Redesigning a minibinder for a GFA family protein

The starting design is an 86-residue minibinder that lays its β-strands and C-terminal tail against a GFA family protein from Alphaproteobacteria. Every structure and change in binding described here is predicted, not measured.

Target: MKLPQTGGCQCGAIRYEITEEPQLVYTCHCTDCQRLTSSAFSLGIVVPERAFRLSGVEPRPLQRIADSGRANIRLVCPHCGSWICGMPRDGMHRVRAGTLDNTSWLRPTRHIWTRSKQAWVTLPEGDEVFEAQPPV

Starting design: MRVEVYTEEDPELIERKLERFAEKLGLTNAVVQDVGGRYWLNIVRIKDGKEEGYYLVFKTLDELLEALNNPSPEVYKKAKPMEVIR

Backbone model:
Amino acid sequence: MKLPQTGGCQCGAIRYEITEEPQLVYTCHCTDCQRLTSSAFSLGIVVPERAFRLSGVEPRPLQRIADSGRANIRLVCPHCGSWICGMPRDGMHRVRAGTLDNTSWLRPTRHIWTRSKQAWVTLPEGDEVFEAQPPV
Amino acid sequence: MRVEVYTEEDPELIERKLERFAEKLGLTNAVVQDVGGRYWLNIVRIKDGKEEGYYLVFKTLDELLEALNNPSPEVYKKAKPMEVIR
């Protein structure tokens, strides 16, 4: 693919660059992702922290505190509400793939939390499938 | 009180400073994260029986560390409000 890949929020106030090929494109079928995206699943890309650069308006964090006490923070556009990314994990960012300018190269190969997958969704043969969170 | 650190550089140092910062300010939650070339400090306190969330953004690690070394109520004047839900 051509690099950098670019993206941003609906209104254009937040922009970003992805400077390395994503290590993974995935779907998450958990009920939180379904609600947060108003869709059957969320679509994300996984990139190293060094490969994800924000510009423009600073995103606004929205924090949910889980029953365990852990924080779950989403970064959204303060003007239009577009969800850009969540918290980094193990030096990796999980960016919402629908915010990319060019989505023609997106092909998810891993599908997680499929225990709550909507029944009409068919997953390609040969893709990785996990009923819940995959092991680290 | 719960603190969480999600940074590539110096997470153990940041965690120790964040713990003291949170103790001094009476926070119930504090998170530092390294996203998009910025350092994000998210803090939560209880005031009048309600959770209040705030955040600050720093351009460099040194600016973050300086802020963590100086826990004072002045932080609330510089911070922006943040929604907190359960």
């Amino acid at each position: 693919m051509k690099l950098p890949q670019t993206g941003g929020c609906q209104c254009g106030a937040i922009r970003y660059e992805i400077t390395e090929e994503p290590q993974l494109v995935y779907t998450c079928h958990c009920t939180d992702c379904q609600r947060l995206t108003s869709s059957a699943f969320s679509l994300g890309i996984v990139v190293p922290e060094r490969a994800f650069r924000l510009s423009g308006v600073e995103p606004r964090p929205l924090q949910r505190i889980a029953d365990s006490g852990r924080a779950n923070i989403r970064l959204v556009c303060p003007h239009c509400g577009s969800w850009i990314c969540g918290m980094p994990r193990d030096g990796m960012h999980r960016v919402r793939a629908g915010t990319l300018d060019n989505t023609s190269w997106l092909r998810p190969t891993r599908h997680i939390w499929t225990r709550s997958k909507q029944a009409w969704v068919t997953l390609p043969e040969g893709d990785e499938v996990f009923e819940a969170q995959p092991p680290v | 009180m719960r603190v969480e650190v999600y940074t590539e550089e110096d997470p153990e140092l940041i965690e120790r400073k964040l713990e003291r910062f949170a103790e001094k300010l009476g926070l119930t939650n504090a998170v530092v994260q390294d996203v998009g070339g910025r350092y994000w400090l998210n803090i939560v306190r209880i005031k009048d029986g309600k959770e209040e969330g705030y955040y600050l953004v720093f351009k460099t690690l040194d600016e973050l560390l300086e802020a963590l070394n100086n826990p004072s109520p002045e932080v609330y004047k510089k911070a922006k409000p943040m929604e907190v839900i359960r």

The binder's first strand meets target G69 to A71 and, through Y6, target M87 and P88. Strands 2 and 3 cover a largely hydrophobic surface that includes target F52, P59, I73 and L75. Strand 4 lies against target E58 and P61, while the tail makes backbone hydrogen bonds with target Q63 and I65. Residues belong to the binder unless marked as the target's, and each round is compared with the baseline, the best design so far.

Round 1. For E83P, in the tail, predicted binding is steady. Proline keeps the contact with target L62 and the backbone hydrogen bond to target Q63, and also reaches target R60. The glutamate seems dispensable, but the baseline stays.

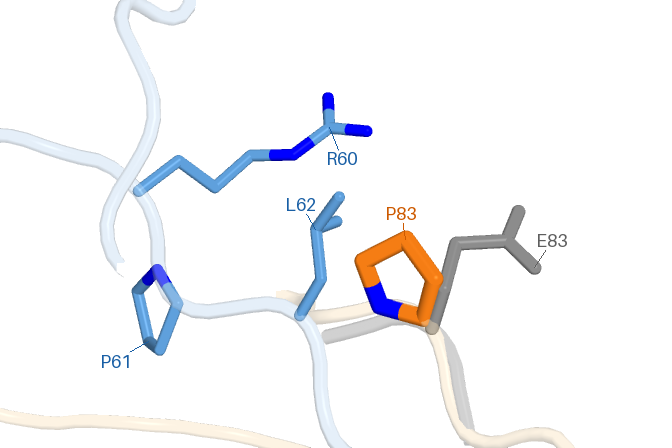
E83P beside target R60, P61 and L62, with the old side chain gray, the new one orange and target residues blue. Here and below, any dashes link polar atoms that lie close in one sampled model; only those that persist from model to model count as bonds in the text.

Round 2. R2I+W40F+E83P is a probable improvement in the model and becomes the baseline. On strand 3, F40 adds target P61 to the tryptophan's partners, target P59 and L75, all nonpolar neighbors suited to a phenyl ring. On strand 1, I2 gives up a hydrogen bond to target G69 and contact with target R70, which now forms a salt bridge with E4. Since E83P alone is neutral, the gain likely involves R2I, W40F or both.

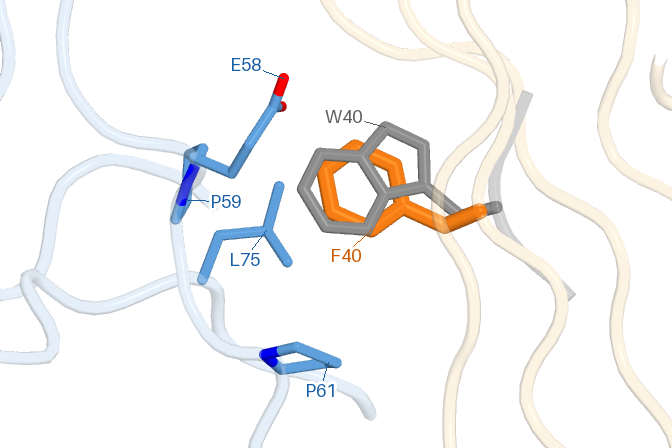
W40F among target E58, P59, P61 and L75.

Round 3. Per the model, N42V on strand 3 probably does not alter affinity. Valine trades a hydrogen bond to target Q63 for nonpolar contact with target I73, and P83 loses its backbone bond to target Q63. These changes may cancel, and the baseline stands.

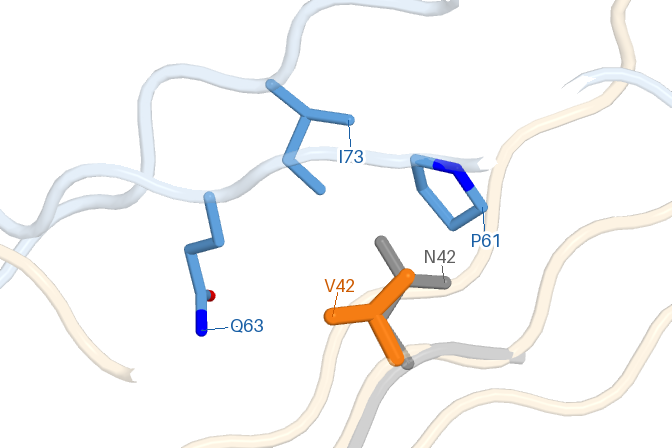
N42V with target P61, Q63 and I73.

Round 4. The predicted grip of the E8K variant neither tightens nor loosens. Lysine removes a negative charge from a loop near target E49 but only grazes that residue. Repulsion here apparently costs little, and E8 stays.

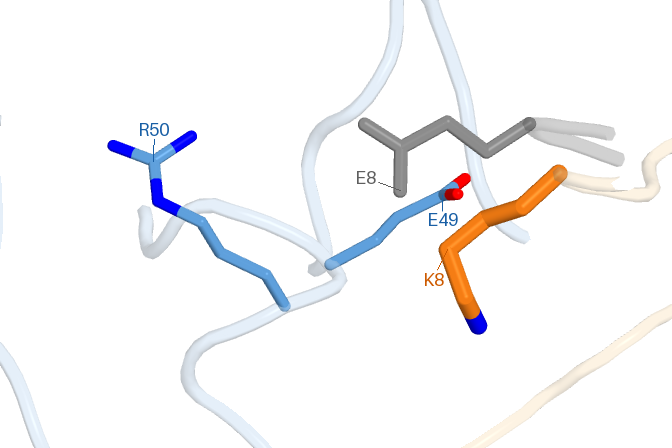
E8K near target E49 and R50.

Round 5. For N29T+V84I, computed binding is far lower. In the tail, I84 still rests against target I65, but T29 on strand 2 loses the asparagine's hydrogen bond to the backbone of target G69. The bonds from E4 to target A71 and from N42 to target Q63 also go. These polar losses may explain the drop, though neither substitution is isolated.

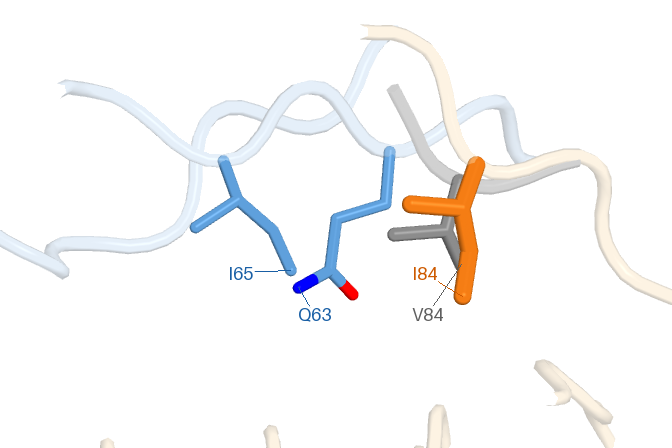
V84I beside target Q63 and I65.

Round 6. N29F+G36W+R86M is predicted to be a severe impairment. The variant cannot be placed reliably, so only the old contacts offer clues. N29 bonds to target G69, R86 in the tail lies against target I65, and loop residue G36 bonds backbone to backbone with target L54, a close approach that tryptophan might obstruct.

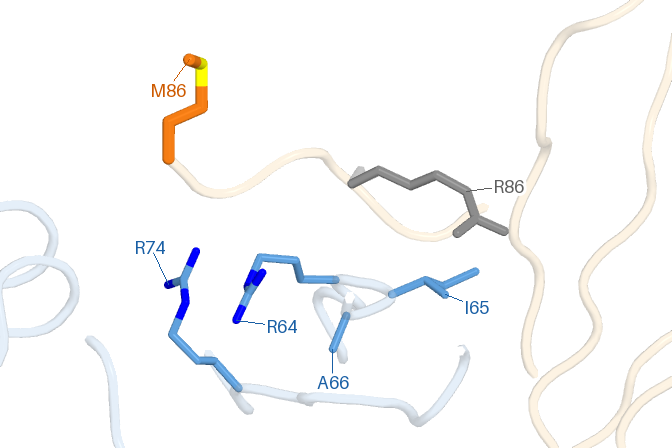
R86M near target R64, I65 and A66, with the variant laid onto the earlier design's pose.

Round 7. Per the model, F40H probably leaves affinity unchanged. Histidine abandons target P59, P61 and L75 to hydrogen-bond with target E58. The G37 backbone gains a bond to target E49, while V35 loses target F52 and P88. Polar gains seem to offset lost packing, and F40 stays.

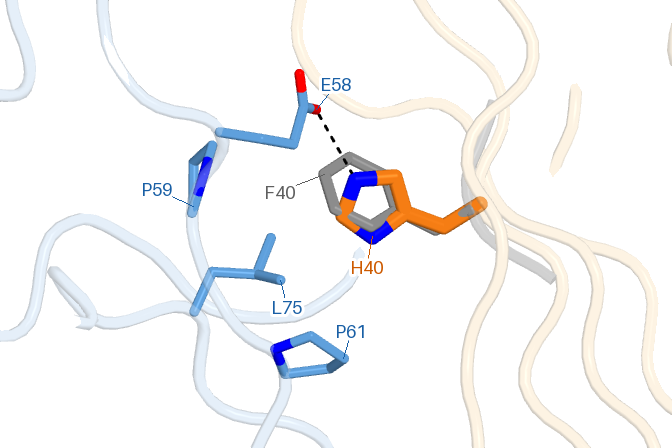
F40H with target E58, P59, P61 and L75.

Round 8. The modelled grip of E4M+V35A+Y55Q loosens sharply, with no dependable pose. In the baseline, E4 bonds to target R70 and A71, V35 on strand 2 nestles among target F52, L75, P88 and H93, and Y55 on strand 4 covers target R60 and P61. Removing a carboxylate while shrinking the other side chains plausibly weakens several anchors together.

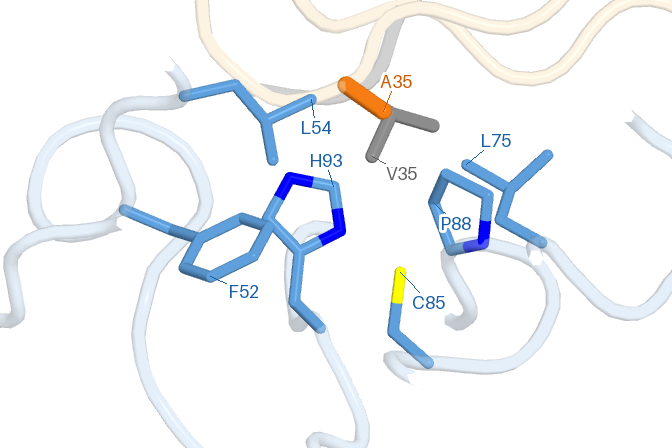
V35A among target F52, L75, P88 and H93, with the variant laid onto the earlier design's pose.

Round 9. For V44I, on strand 3, expected binding is steady. Valine only brushes target Q63, whereas the larger isoleucine reaches target I65. However, V84 loses that same partner and P83 loses its backbone bond, so contact seems merely redistributed. V44 is retained.

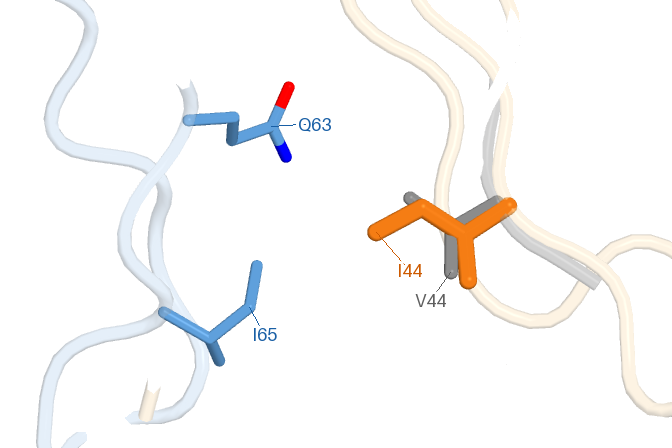
V44I beside target Q63 and I65.

Round 10. Y6T+F40Q+Y55A is modelled as a large impairment, and its placement is uncertain. It strips away the aromatic rings that cover target M87 and P88 on one side and target P59 to P61 on the other. Smaller or more polar side chains presumably cannot replace that packing, though each one's share is unknown.

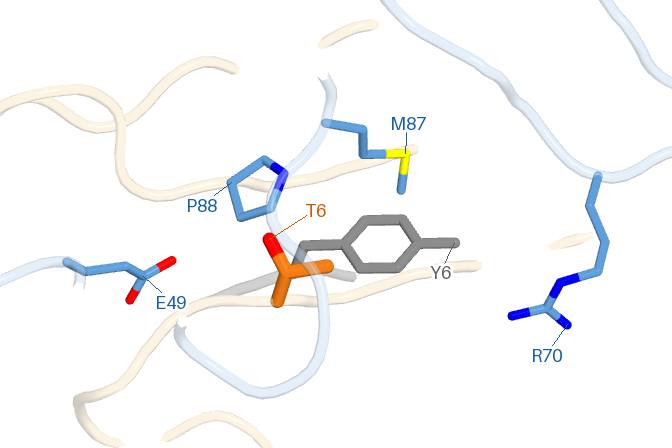
Y6T with target R70, M87 and P88.

Round 11. Per the model, N42V+I85Q probably boosts affinity, and both join the baseline. V42 sits against target P61 and I73, and M82 on strand 5 gains target L62. Because N42V alone is neutral, I85Q makes the difference, by itself or together with V42. Its contacts do not explain why: like isoleucine, this tail glutamine touches target R64 and makes backbone bonds with target Q63 and I65.

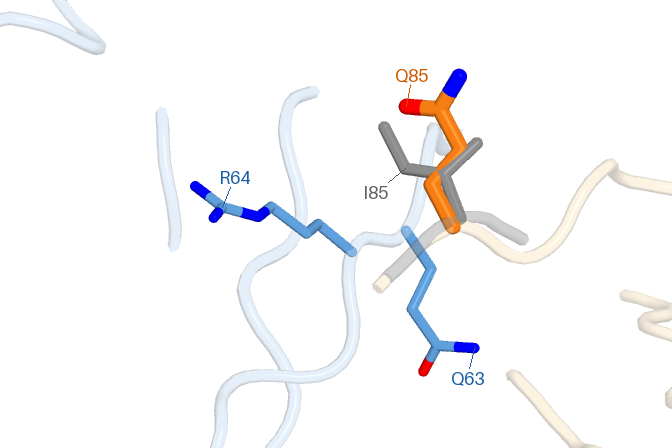
I85Q beside target Q63 and R64.

Round 12. The predicted grip of Q33E+V84T loosens greatly, leaving no trustworthy pose. Q33 on strand 2 touches target P88, while V84 only skims the target in this baseline. A charge beside a hydrophobic patch could be costly, but the effect of V84T cannot be separated.

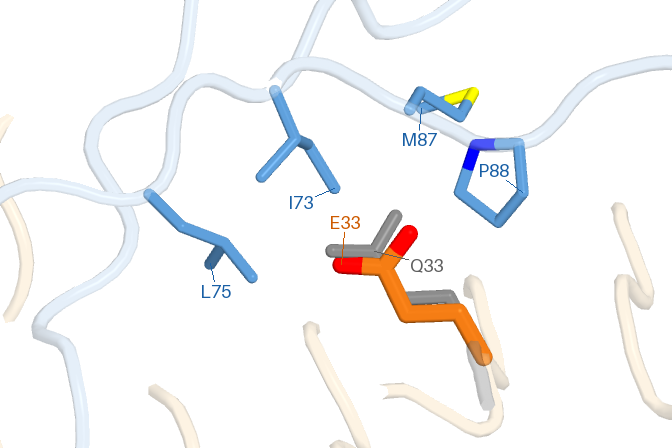
Q33E facing target I73, L75, M87 and P88.

Round 13. For E4N+Y6W+R86Y, predicted binding is far lower, and the new contacts cannot be assigned. Asparagine cannot reproduce the E4 salt bridge to target R70. The bulky rings may also fit poorly where Y6 meets target M87 and P88 and where R86 meets target I65.

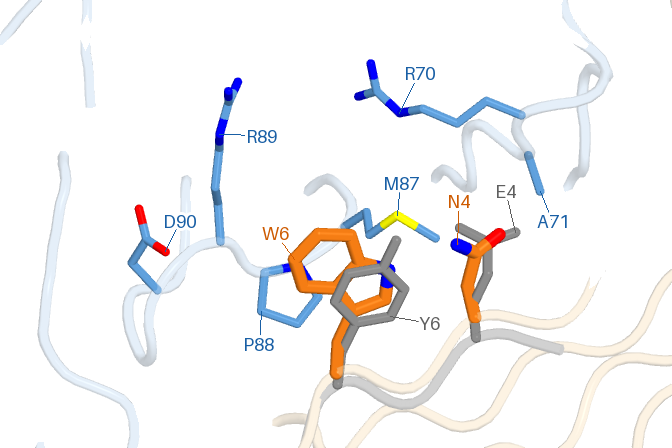
Y6W and E4N near target R70, A71, M87 and P88.

Round 14. E4L is a probable impairment in the model. Leucine still touches target R70 but makes neither the salt bridge to it nor the hydrogen bond to the backbone of target A71. This single substitution suggests that the carboxylate supplies something packing alone does not.

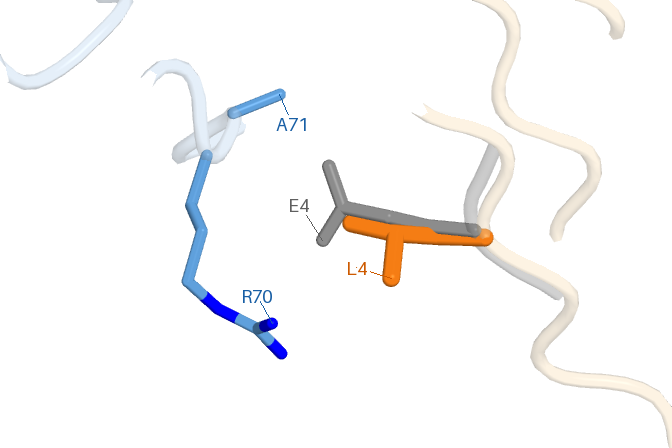
E4L beside target R70 and A71.

Round 15. Per the model, Q33M probably raises affinity, and it is carried forward. Where glutamine reaches only target P88, methionine also engages target I73, L75 and M87. A flexible, nonpolar chain appears to fill this hydrophobic patch better than an amide.

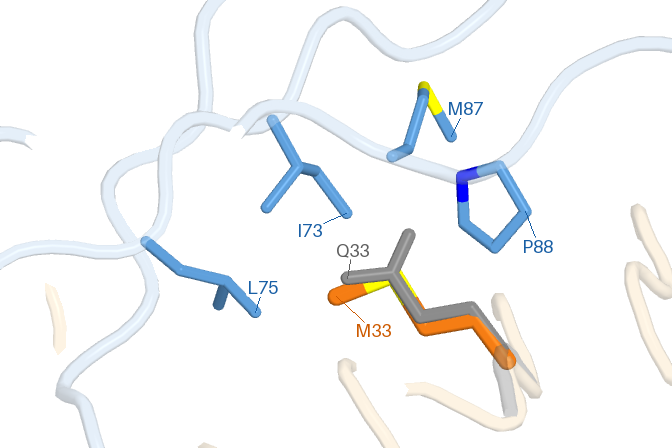
Q33M among target I73, L75, M87 and P88.

Round 16. The computed grip of the V42L variant is about the same. Leucine keeps valine's partners, target P61 and I73, and P83 regains its backbone bond to target Q63 without evident benefit. The site seems tolerant, and V42 stays.

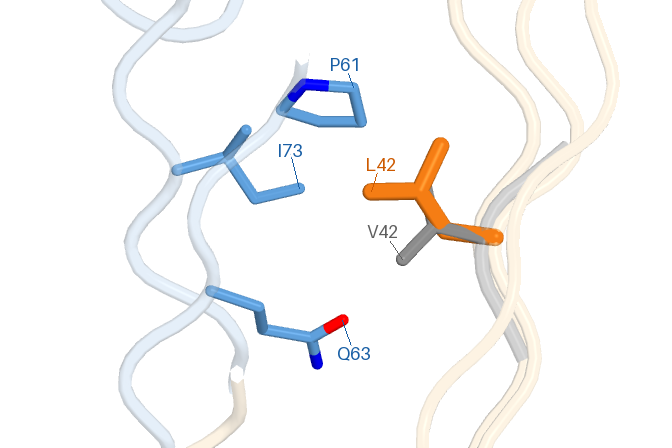
V42L with target P61, Q63 and I73.

Round 17. For N29I+M33W+V84Q, modelled binding is much lower. W33 keeps methionine's partners and adds target P61, but I29 loses the bond to target G69, Q84 slips off target I65, and E4 disengages from target R70 and A71. The extra packing apparently cannot repay these losses, whichever substitution causes them.

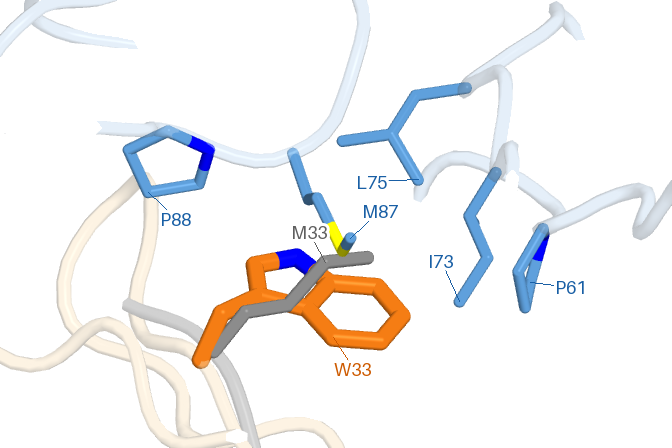
M33W among target P61, I73, L75, M87 and P88.

Round 18. I2M+Y55R+V57L is predicted to be a major impairment. M2 still touches target G69, and L57 on strand 4 still meets target E58. R55 keeps tyrosine's partners but brings a positive charge close to target R60. Repulsion is a plausible cause, though it is not tested alone.

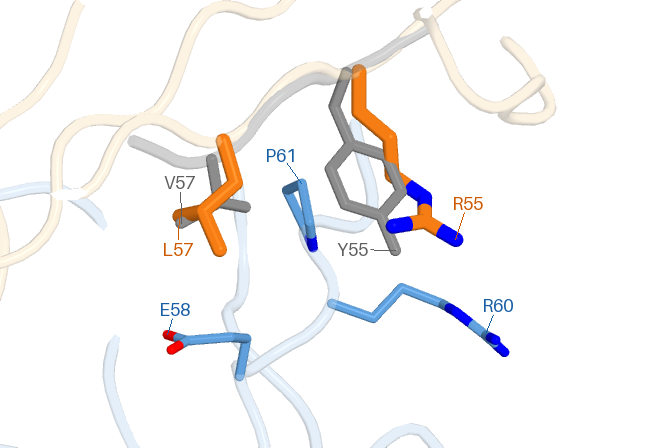
Y55R and V57L near target E58, R60 and P61.

Round 19. Per the model, N29L+R86Y probably lowers affinity substantially. L29 exchanges the hydrogen bond to target G69 for contact with target Q63, while Y86 leaves target I65 and scarcely reaches target R64. E4 also loses its salt bridge. Either substitution could be responsible.

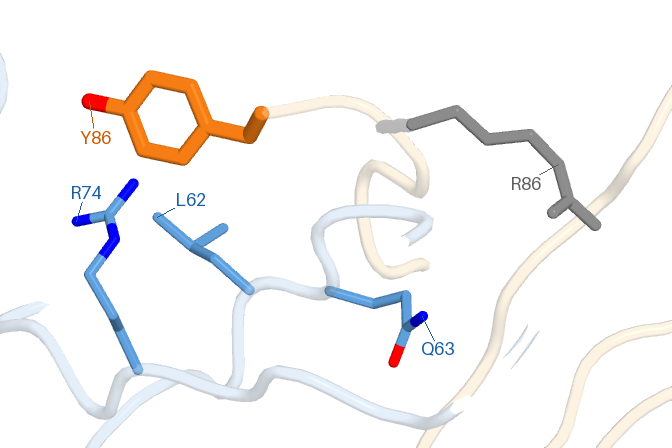
R86Y near target L62, Q63 and R74, with the old binder laid onto the new pose.

The best design is the round 15 baseline, R2I+Q33M+W40F+N42V+E83P+I85Q. It is predicted to bind far better than the start, with a confidently modelled interface.

Final design: MIVEVYTEEDPELIERKLERFAEKLGLTNAVVMDVGGRYFLVIVRIKDGKEEGYYLVFKTLDELLEALNNPSPEVYKKAKPMPVQR

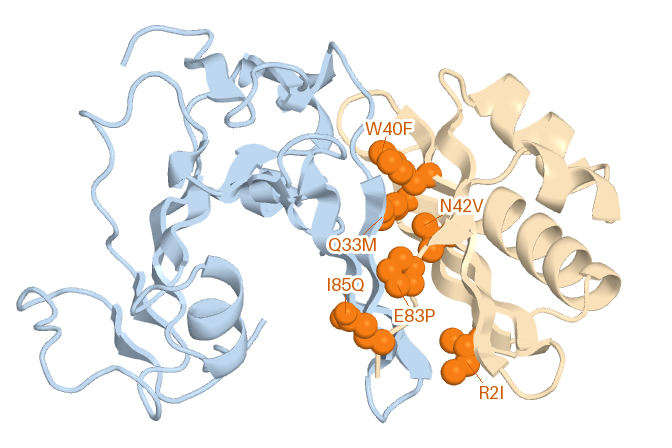
The whole final complex, with the target pale blue, the binder pale orange and side chains that differ from the start as orange spheres.

The predictions favor a hydrophobic center bordered by polar anchors. The clearest evidence supports methionine at 33, against target I73, L75, M87 and P88, and glutamate at 4, bonded to target R70 and A71. Around them, the favored design has compact nonpolar V35, aromatic Y6, F40 and Y55, and hydrogen bonds from N29 and G36 to the target backbone, although support for these comes from combined substitutions and histidine also serves at 40. The tail pairs its backbone with target Q63 and I65, with glutamine favored at 85 alongside V42. Positions 8, 42, 44 and 83 tolerate the alternatives tried.

The predictions argue against losing the carboxylate at 4. More tentatively, they disfavor replacing N29, putting negative charge at 33 or positive charge beside target R60, and trimming several packing side chains at once.